# Fitting a nanobody to an oily patch with an acidic edge

This site on a phage tail protein from Macrococcus poses two chemical problems at once. Its helices present leucine, isoleucine and tyrosine side chains that gain from being covered, and beside them lie aspartates and glutamates that are costly to take out of water. A binder has to bury the first group while leaving the second either wet or paired with polar partners.

The target sequence is: MAKQIELTVDYEKGTKKVFKMKVLTGLHTMRAMRLGAKLEKLNDSKDKEAVLSEIDLIEELLDLITDAYKEQFTKDEMLEGISQSDFYDVLQEQLAMIAAPDIQSKDTKDFLEKKKN

The starting binder, a 124-residue nanobody, is: DVQLVESGGGLVQPGGSLRLSCAYSGSGIKLKGADWYRQAPGKERELVAGIVRLYSTSADSTNYADSVKGRFTISRDSAKNTVYLQMNSLKPEDTAVYYCNAEFRRGFGLNNYWGQGTQVTVSS

Predicted starting complex, target first:
């Protein structure tokens, strides 16, 4: 399955467009793995400094994603193209796509089961 | 905080049908995906069916154990906060306690929860 993102590009009509990731390198993988580890550690914290750190990590994630798509869309266009309710799911899915090789829907289920404890 | 309540189990004859429900509730949670497992006496728990939302395609992805393909259907209804397992053409070997395992997103975190189980008995 190709690594991709679906964004709303015309709000009046509800038009959506699919963008495909370009060739990823080991640098993308390392950035994604490092960022994933930071987000996982942050998610275990409860202090208010964790909220501010989350915003910084989200900005870093947006930079990584737009770079993986070779600027086919800007950070603002990506943010505007994702519904509020899907925000974290879309970003986490993109992070996983950058960090790991080709992950299909069934392989995603296997990945989630490995984390159920 | 998070609650999963299974229902719809019972006694049914071979060839019959049942629909299991897994109703979920909780503050600030969003269902990422859910699985139905089953465990018969003396056997290990096994995955029966799973569903997960893929946002890159705006579609749900489903998977099934080979023993239930074509007979069982997993689905979700977000308006009712419920995951279903439609079980058709039931066989005695489908007799088991069925468990819902659901995964919920809060921020970047994912947490798994298990229901209490519901008994399904297929007997003539």
């Amino acid at each position: 399955m190709a690594k991709q993102i679906e964004l709303t590009v015309d709000y009046e009509k509800g038009t959506k467009k699919v963008f495909k990731m370009k060739v990823l390198t080991g640098l993308h993988t390392m950035r994604a793995m490092r960022l994933g580890a930071k987000l996982e550690k942050l998610n275990d914290s409860k202090d208010k400094e964790a909220v501010l750190s989350e915003i910084d990590l989200i900005e870093e994630l947006l930079d990584l994603i737009t770079d993986a798509y070779k600027e086919q869309f800007t950070k603002d266009e990506m943010l505007e193209g994702i519904s509020q309710s899907d925000f974290y799911d879309v970003l986490q899915e993109q992070l996983a796509m950058i960090a790991a090789p080709d992950i299909q829907s069934k392989d995603t289920k296997d990945f989630l089961e490995k984390k159920k404890n | 905080d998070v609650q999963l309540v299974e229902s719809g189990g019972g006694l049914v004859q071979p060839g019959g049908s049942l629909r299991l429900s897994c109703a979920y509730s909780g503050s600030g949670i969003k269902l990422k995906g859910a699985d139905w497992y089953r465990q018969a006496p003396g056997k290990e728990r096994e995955l029966v069916a799973g569903i997960v939302r893929l946002y890159s395609t705006s579609a749900d992805s489903t998977n099934y154990a080979d023993s239930v393909k074509g007979r069982f259907t997993i689905s979700r209804d977000s308006a009712k906060n419920t995951v279903y397992l439609q079980m058709n053409s039931l066989k005695p070997e489908d007799t088991a306690v069925y468990y819902c395992n659901a995964e919920f997103r809060r921020g970047f975190g994912l947490n798994n929860y298990w229901g209490q189980g519901t008994q399904v008995t297929v007997s003539s």

All the structures and binding outcomes here are computed, and none is measured. Numbering runs sequentially along each chain instead of following an antibody scheme, and residues belong to the binder unless marked as the target's.

The starting design, our first lead, uses all three binding loops. K30 in CDR1 pairs with target D86 and D89, while CDR2 reaches from those acids to the strand bearing target Q4 and E6. In CDR3, R105 also pairs with target D89, and F108 rests on the oily patch.

## Around the CDR2 and CDR3 contacts

The first candidate, G50S, adds a small hydroxyl side chain at a CDR2 glycine that has no lasting contact with the target. Carrying G50S, the binder is predicted to attach with about equal firmness, so the current lead stays. The pose shifts, bringing S50 and N63 against target F111, and D35 and L47 to target K114. These added contacts bring no evident net gain.

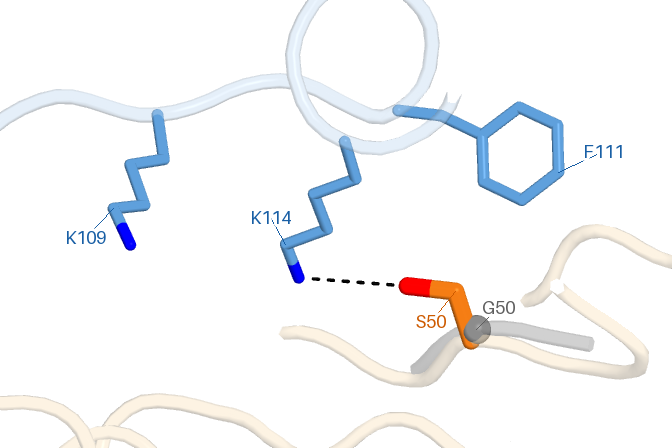
G50S near target K109, F111 and K114, with the old side chain in gray, the new one in orange and target residues in blue. Here and below, any dashes link polar atoms that lie close in one sampled model; a bond that most other predictions lack is treated as absent in the text.

R106P replaces a CDR3 arginine that likewise makes no steady contact. Once R106P is in the sequence, affinity is expected to be far lower, and the binder can no longer be placed reliably on the target. Proline restricts the backbone, so it may distort the loop that presents R105 and F108.

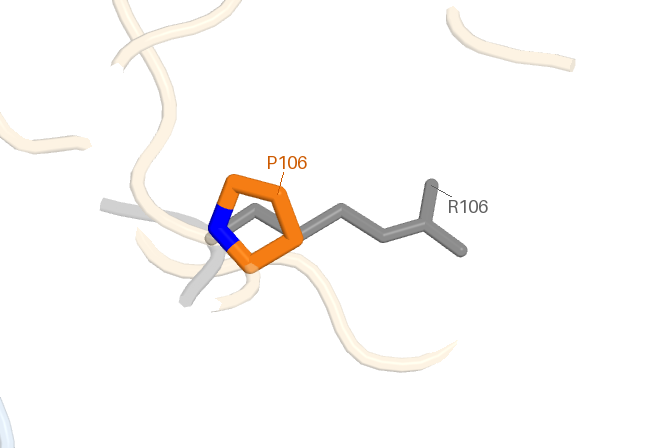
R106P, with no target residue close enough to be drawn.

The next candidate combines S56R in CDR2 with G107I in CDR3. S56 lies against target Q4 and hydrogen-bonds through its backbone to target Q4 and E93, while G107 only grazes target Y88. Once the pair is introduced, the nanobody becomes a much weaker predicted binder, with no dependable pose. Either larger side chain could crowd its loop, but their effects cannot be separated.

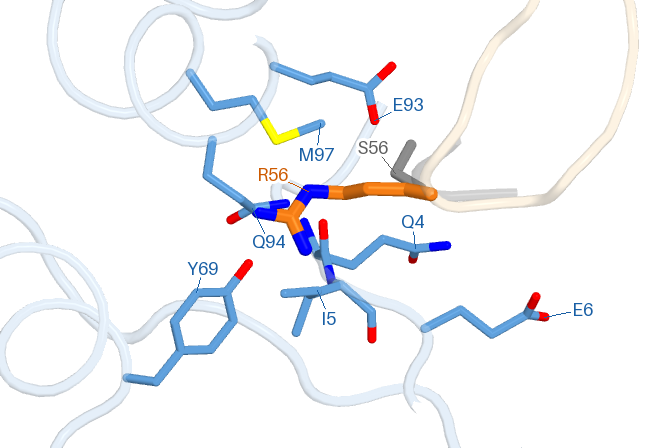
S56R laid onto the earlier design's pose, near target Q4, E6, E93 and Q94.

G50R and S58P both alter CDR2, where G50 has no steady partner and S58 hydrogen-bonds to target E6. This variant is likely to bind far less avidly than the current lead. Its placement is uncertain, so any explanation is tentative: proline lacks the serine's hydroxyl, and arginine may be too large where serine was tolerated.

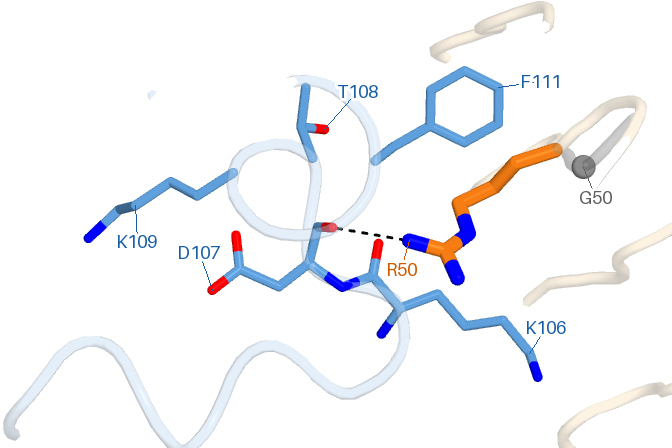
G50R near target K106, D107, T108, K109 and F111.

D35Y changes a CDR1 aspartate with no regular contact, and L54I reshapes a CDR2 leucine that just brushes target E93. Against the target, this form is predicted to perform better than the current lead, and both substitutions are carried forward. In a shifted pose, Y35 meets target K114 and I54 meets target M1. Framework L47 also settles against target K114 and K115, and S61 hydrogen-bonds to target D107. The wider footprint may explain the gain, though neither substitution can claim it alone.

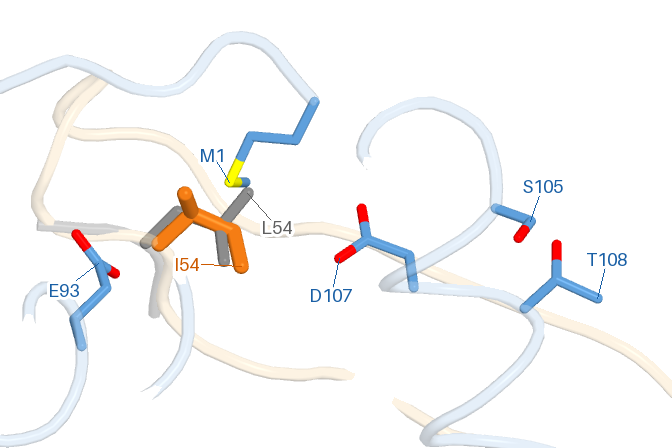
L54I with target M1, E93, S105, D107 and T108.

## The acidic edge and the oily patch

K30R comes paired with I54Q. K30 forms salt bridges with target D86 and D89 and hydrogen-bonds to the backbone of target S85, while I54 touches target M1. Of the two designs, the better predicted binder is the current lead. R30 keeps the hydrogen bond but loses both salt bridges despite its charge, and Q54 only skims target M1 and E93. Either loss could account for the decline.

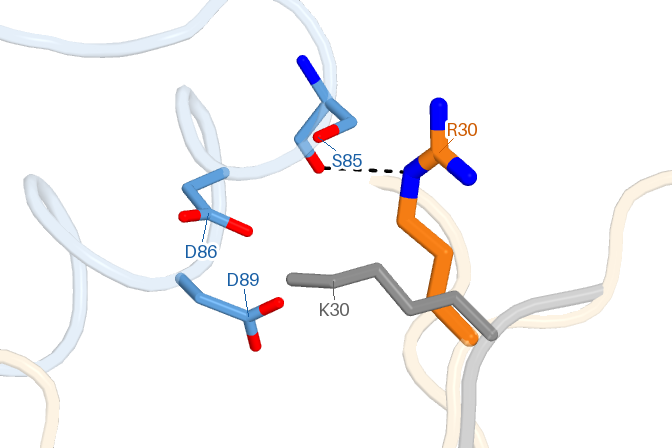
K30R beside target S85, D86 and D89.

G107L and F108L put two leucines into CDR3. G107 hardly reaches target Y88, whereas F108 nestles among target L39, E54, I58, L61, Y88, L91 and Q92. Carrying both, the binder is expected to attach far less firmly, and no trustworthy pose emerges. Leucine may fail to fill the space of the broad ring, or position 107 may need glycine's flexibility.

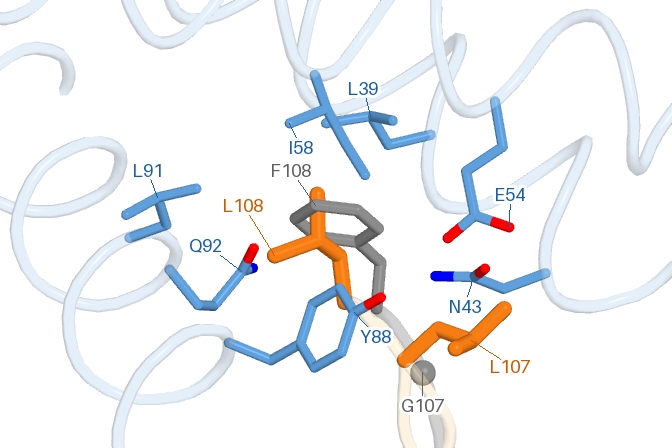
F108L and G107L among target L39, E54, I58, Y88, L91 and Q92.

R105Y replaces the CDR3 arginine that lies along target Y88, D89 and Q92 and forms a salt bridge with that aspartate. With R105Y in the sequence, computed affinity is lower. Tyrosine still touches target D89 and Q92 but gives up the salt bridge and target Y88, while Y35 and L47 lose their contacts with the target's lysines. A neutral ring seems a poor stand-in for a positive charge here.

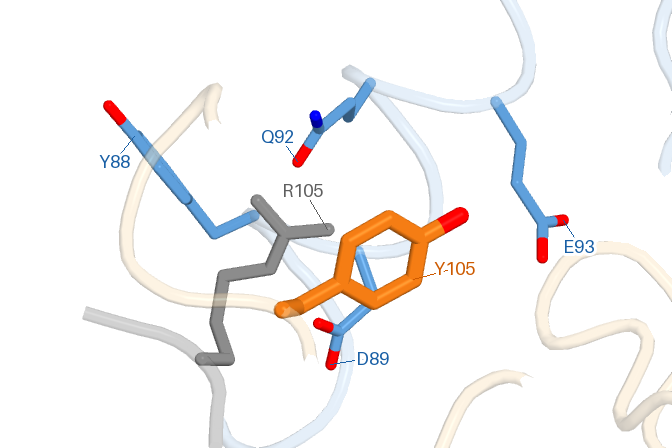
R105Y with target Y88, D89, Q92 and E93.

K30H and F108I change the lysine paired with target D86 and D89 and the phenylalanine on the oily patch. Once they are introduced, the nanobody is modelled as a far weaker binder, without a reliable pose. Histidine is shorter than lysine and mostly neutral, and isoleucine is smaller than phenylalanine, so both contacts may suffer.

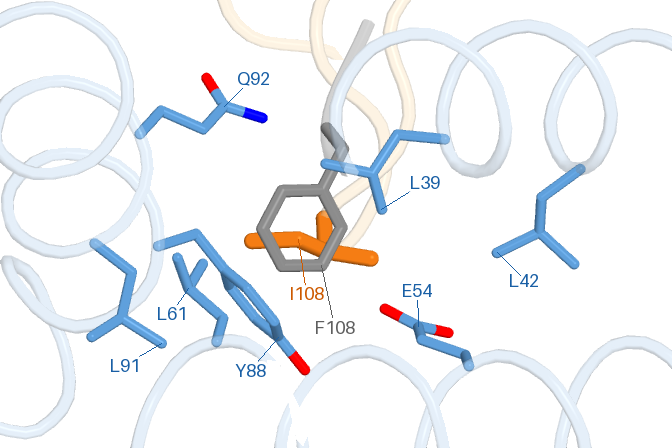
F108I among target L39, L42, L61, Y88 and L91.

R105W puts tryptophan in place of the arginine that pairs with target D89. The variant is likely to bind much less avidly than the current lead. W105 hydrogen-bonds to target D89 and touches target Q92, but like tyrosine it lacks the salt bridge and the contact with target Y88. Both results suggest that this position benefits from charge and flexible reach.

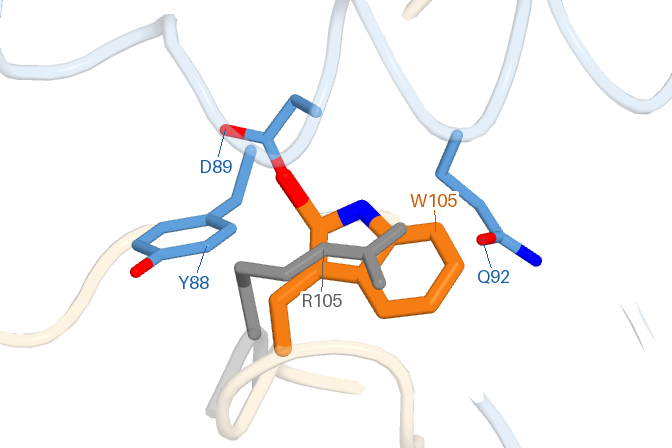
R105W with target Y88, D89 and Q92.

## Where CDR2 meets the target's acids

S56Y and G107Y place rings at two small residues. In the current lead, the backbone of S56 hydrogen-bonds to target E93, and G107 sits at the fringe of target Y88. Against the target, this form is predicted to perform far worse. Yet Y56 keeps that bond and adds contacts with target Q4 and M97, and Y107 leans on target Y88. I54 does lose target M1, but the contacts do not explain so large a drop.

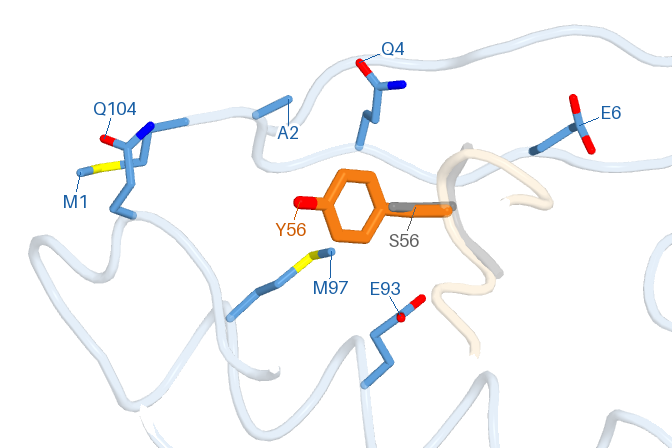
S56Y near target M1, Q4, E6, E93 and M97.

I54N and Y55R alter neighbors in CDR2. I54 touches target M1, while Y55 covers target D86 and D89 and bonds through its backbone to target E93. Between this variant and the current lead, the prediction favors the lead by a wide margin. R55 forms salt bridges with target D86 and E93, and K32 gains one with target D89. However, the pose shifts, N54 finds no steady partner, S56 loses its bond to target E93, and Y35 and L47 leave target K114. The new charge pairs apparently cannot repay those losses.

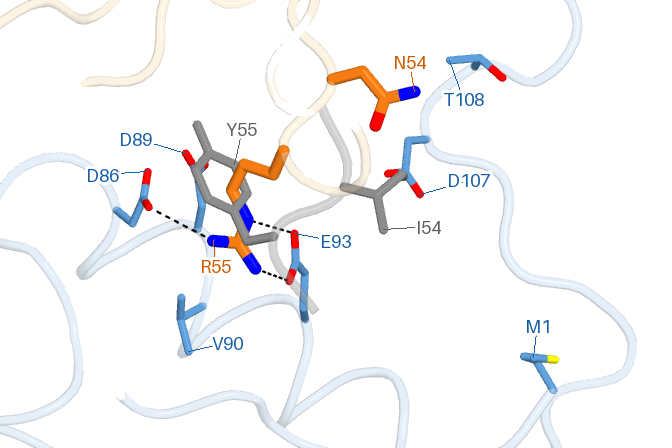
Y55R and I54N with target M1, D86, D89 and E93.

Y55A cuts that same tyrosine over target D86 and D89 down to a methyl group. Carrying Y55A, the binder is predicted to attach more firmly, and this candidate becomes the current lead. A55 still touches target D86 and keeps the backbone bond to target E93, while R53 gains salt bridges with target D86 and D89. Removing the ring plausibly lets an existing arginine reach the acids.

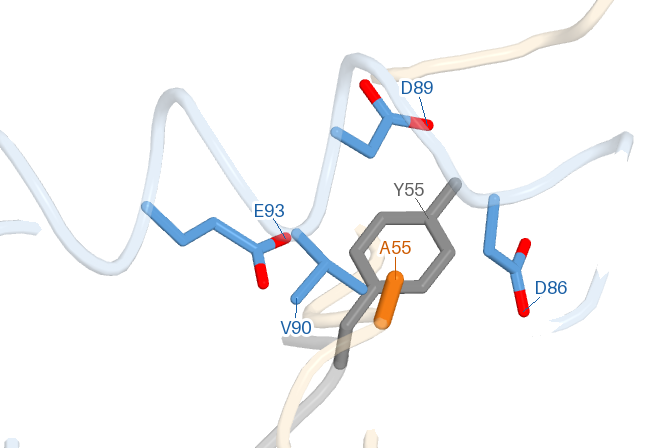
Y55A beside target D86, D89, V90 and E93.

## The loop bases and the polar contacts

I51E changes a CDR2 residue with no steady contact, and E103D shortens a CDR3 glutamate that forms a salt bridge with target K114. Once both are in the sequence, affinity is expected to be higher, and both are kept. Neither new residue holds a contact with the target. K30 picks up a salt bridge with target D89 but loses its hydrogen bond to target S85, and S61 loses its bond to target D107. These exchanges do not clearly explain the gain, which may be indirect.

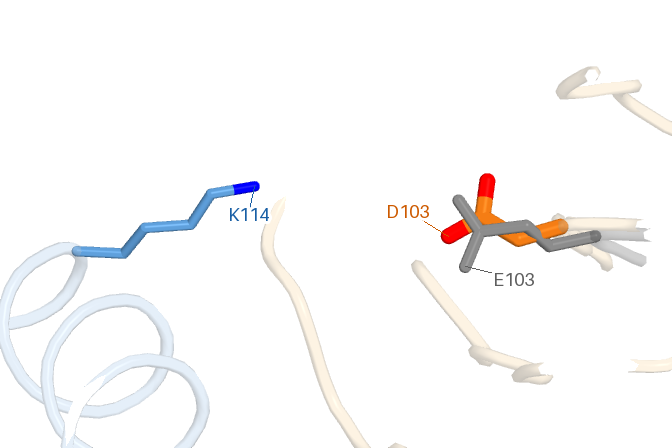
E103D with target K114.

K30P and S58Q replace the lysine that touches target S85 and pairs with target D86 and D89, and the serine bonded to target E6. Once they are introduced, the nanobody becomes a weaker predicted binder. P30 makes only glancing contact, Q58 bonds to target D86 instead, and R106 gains a hydrogen bond to the backbone of target N43. The lost salt bridges and strand contact probably outweigh these additions.

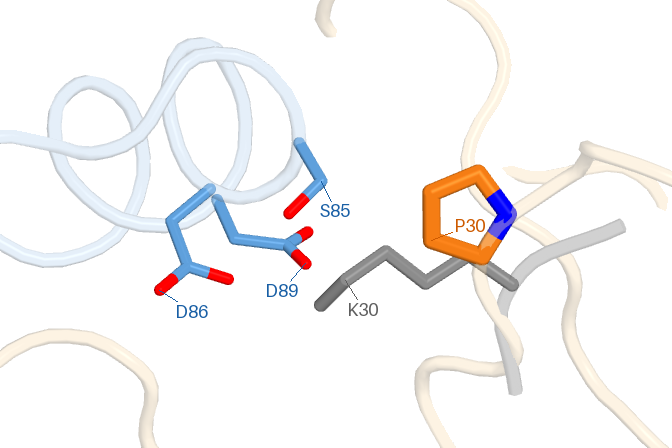
K30P beside target S85, D86 and D89.

## What this target wants from a binder

The best design carries D35Y, I51E, L54I, Y55A and E103D, and is predicted to bind far better than the start, with a confidently modelled interface.

Its sequence is: DVQLVESGGGLVQPGGSLRLSCAYSGSGIKLKGAYWYRQAPGKERELVAGEVRIASTSADSTNYADSVKGRFTISRDSAKNTVYLQMNSLKPEDTAVYYCNADFRRGFGLNNYWGQGTQVTVSS

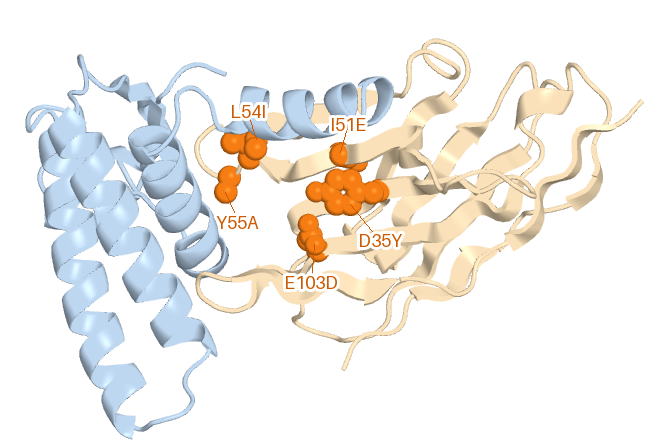
The whole final complex, with the target in pale blue, the binder in pale orange and the side chains that differ from the start as orange spheres.

The predictions favor a phenylalanine at 108 on the oily patch, with flexible positive side chains on the acidic edge: lysine at 30 for target D86 and D89, and arginine at 105 for target D89. The evidence is cleanest at 105, since positions 30 and 108 change only alongside other substitutions.

In CDR2, they favor a hydrophobic isoleucine at 54 against target M1, a small alanine at 55, and serines at 56 and 58 that between them hydrogen-bond to target E6, E93 and Q94. Around this core, K32 pairs with target E93, and framework L47 and N63 rest on target F111.

They disfavor aromatic rings at 105 and proline at 106. Proline at 30 or 58, bulk at 56 or 107, and smaller aliphatic residues at 108 also fare poorly, though only combinations test them. Extra contacts alone are an unreliable guide on this surface, where trimming a side chain can improve predicted binding.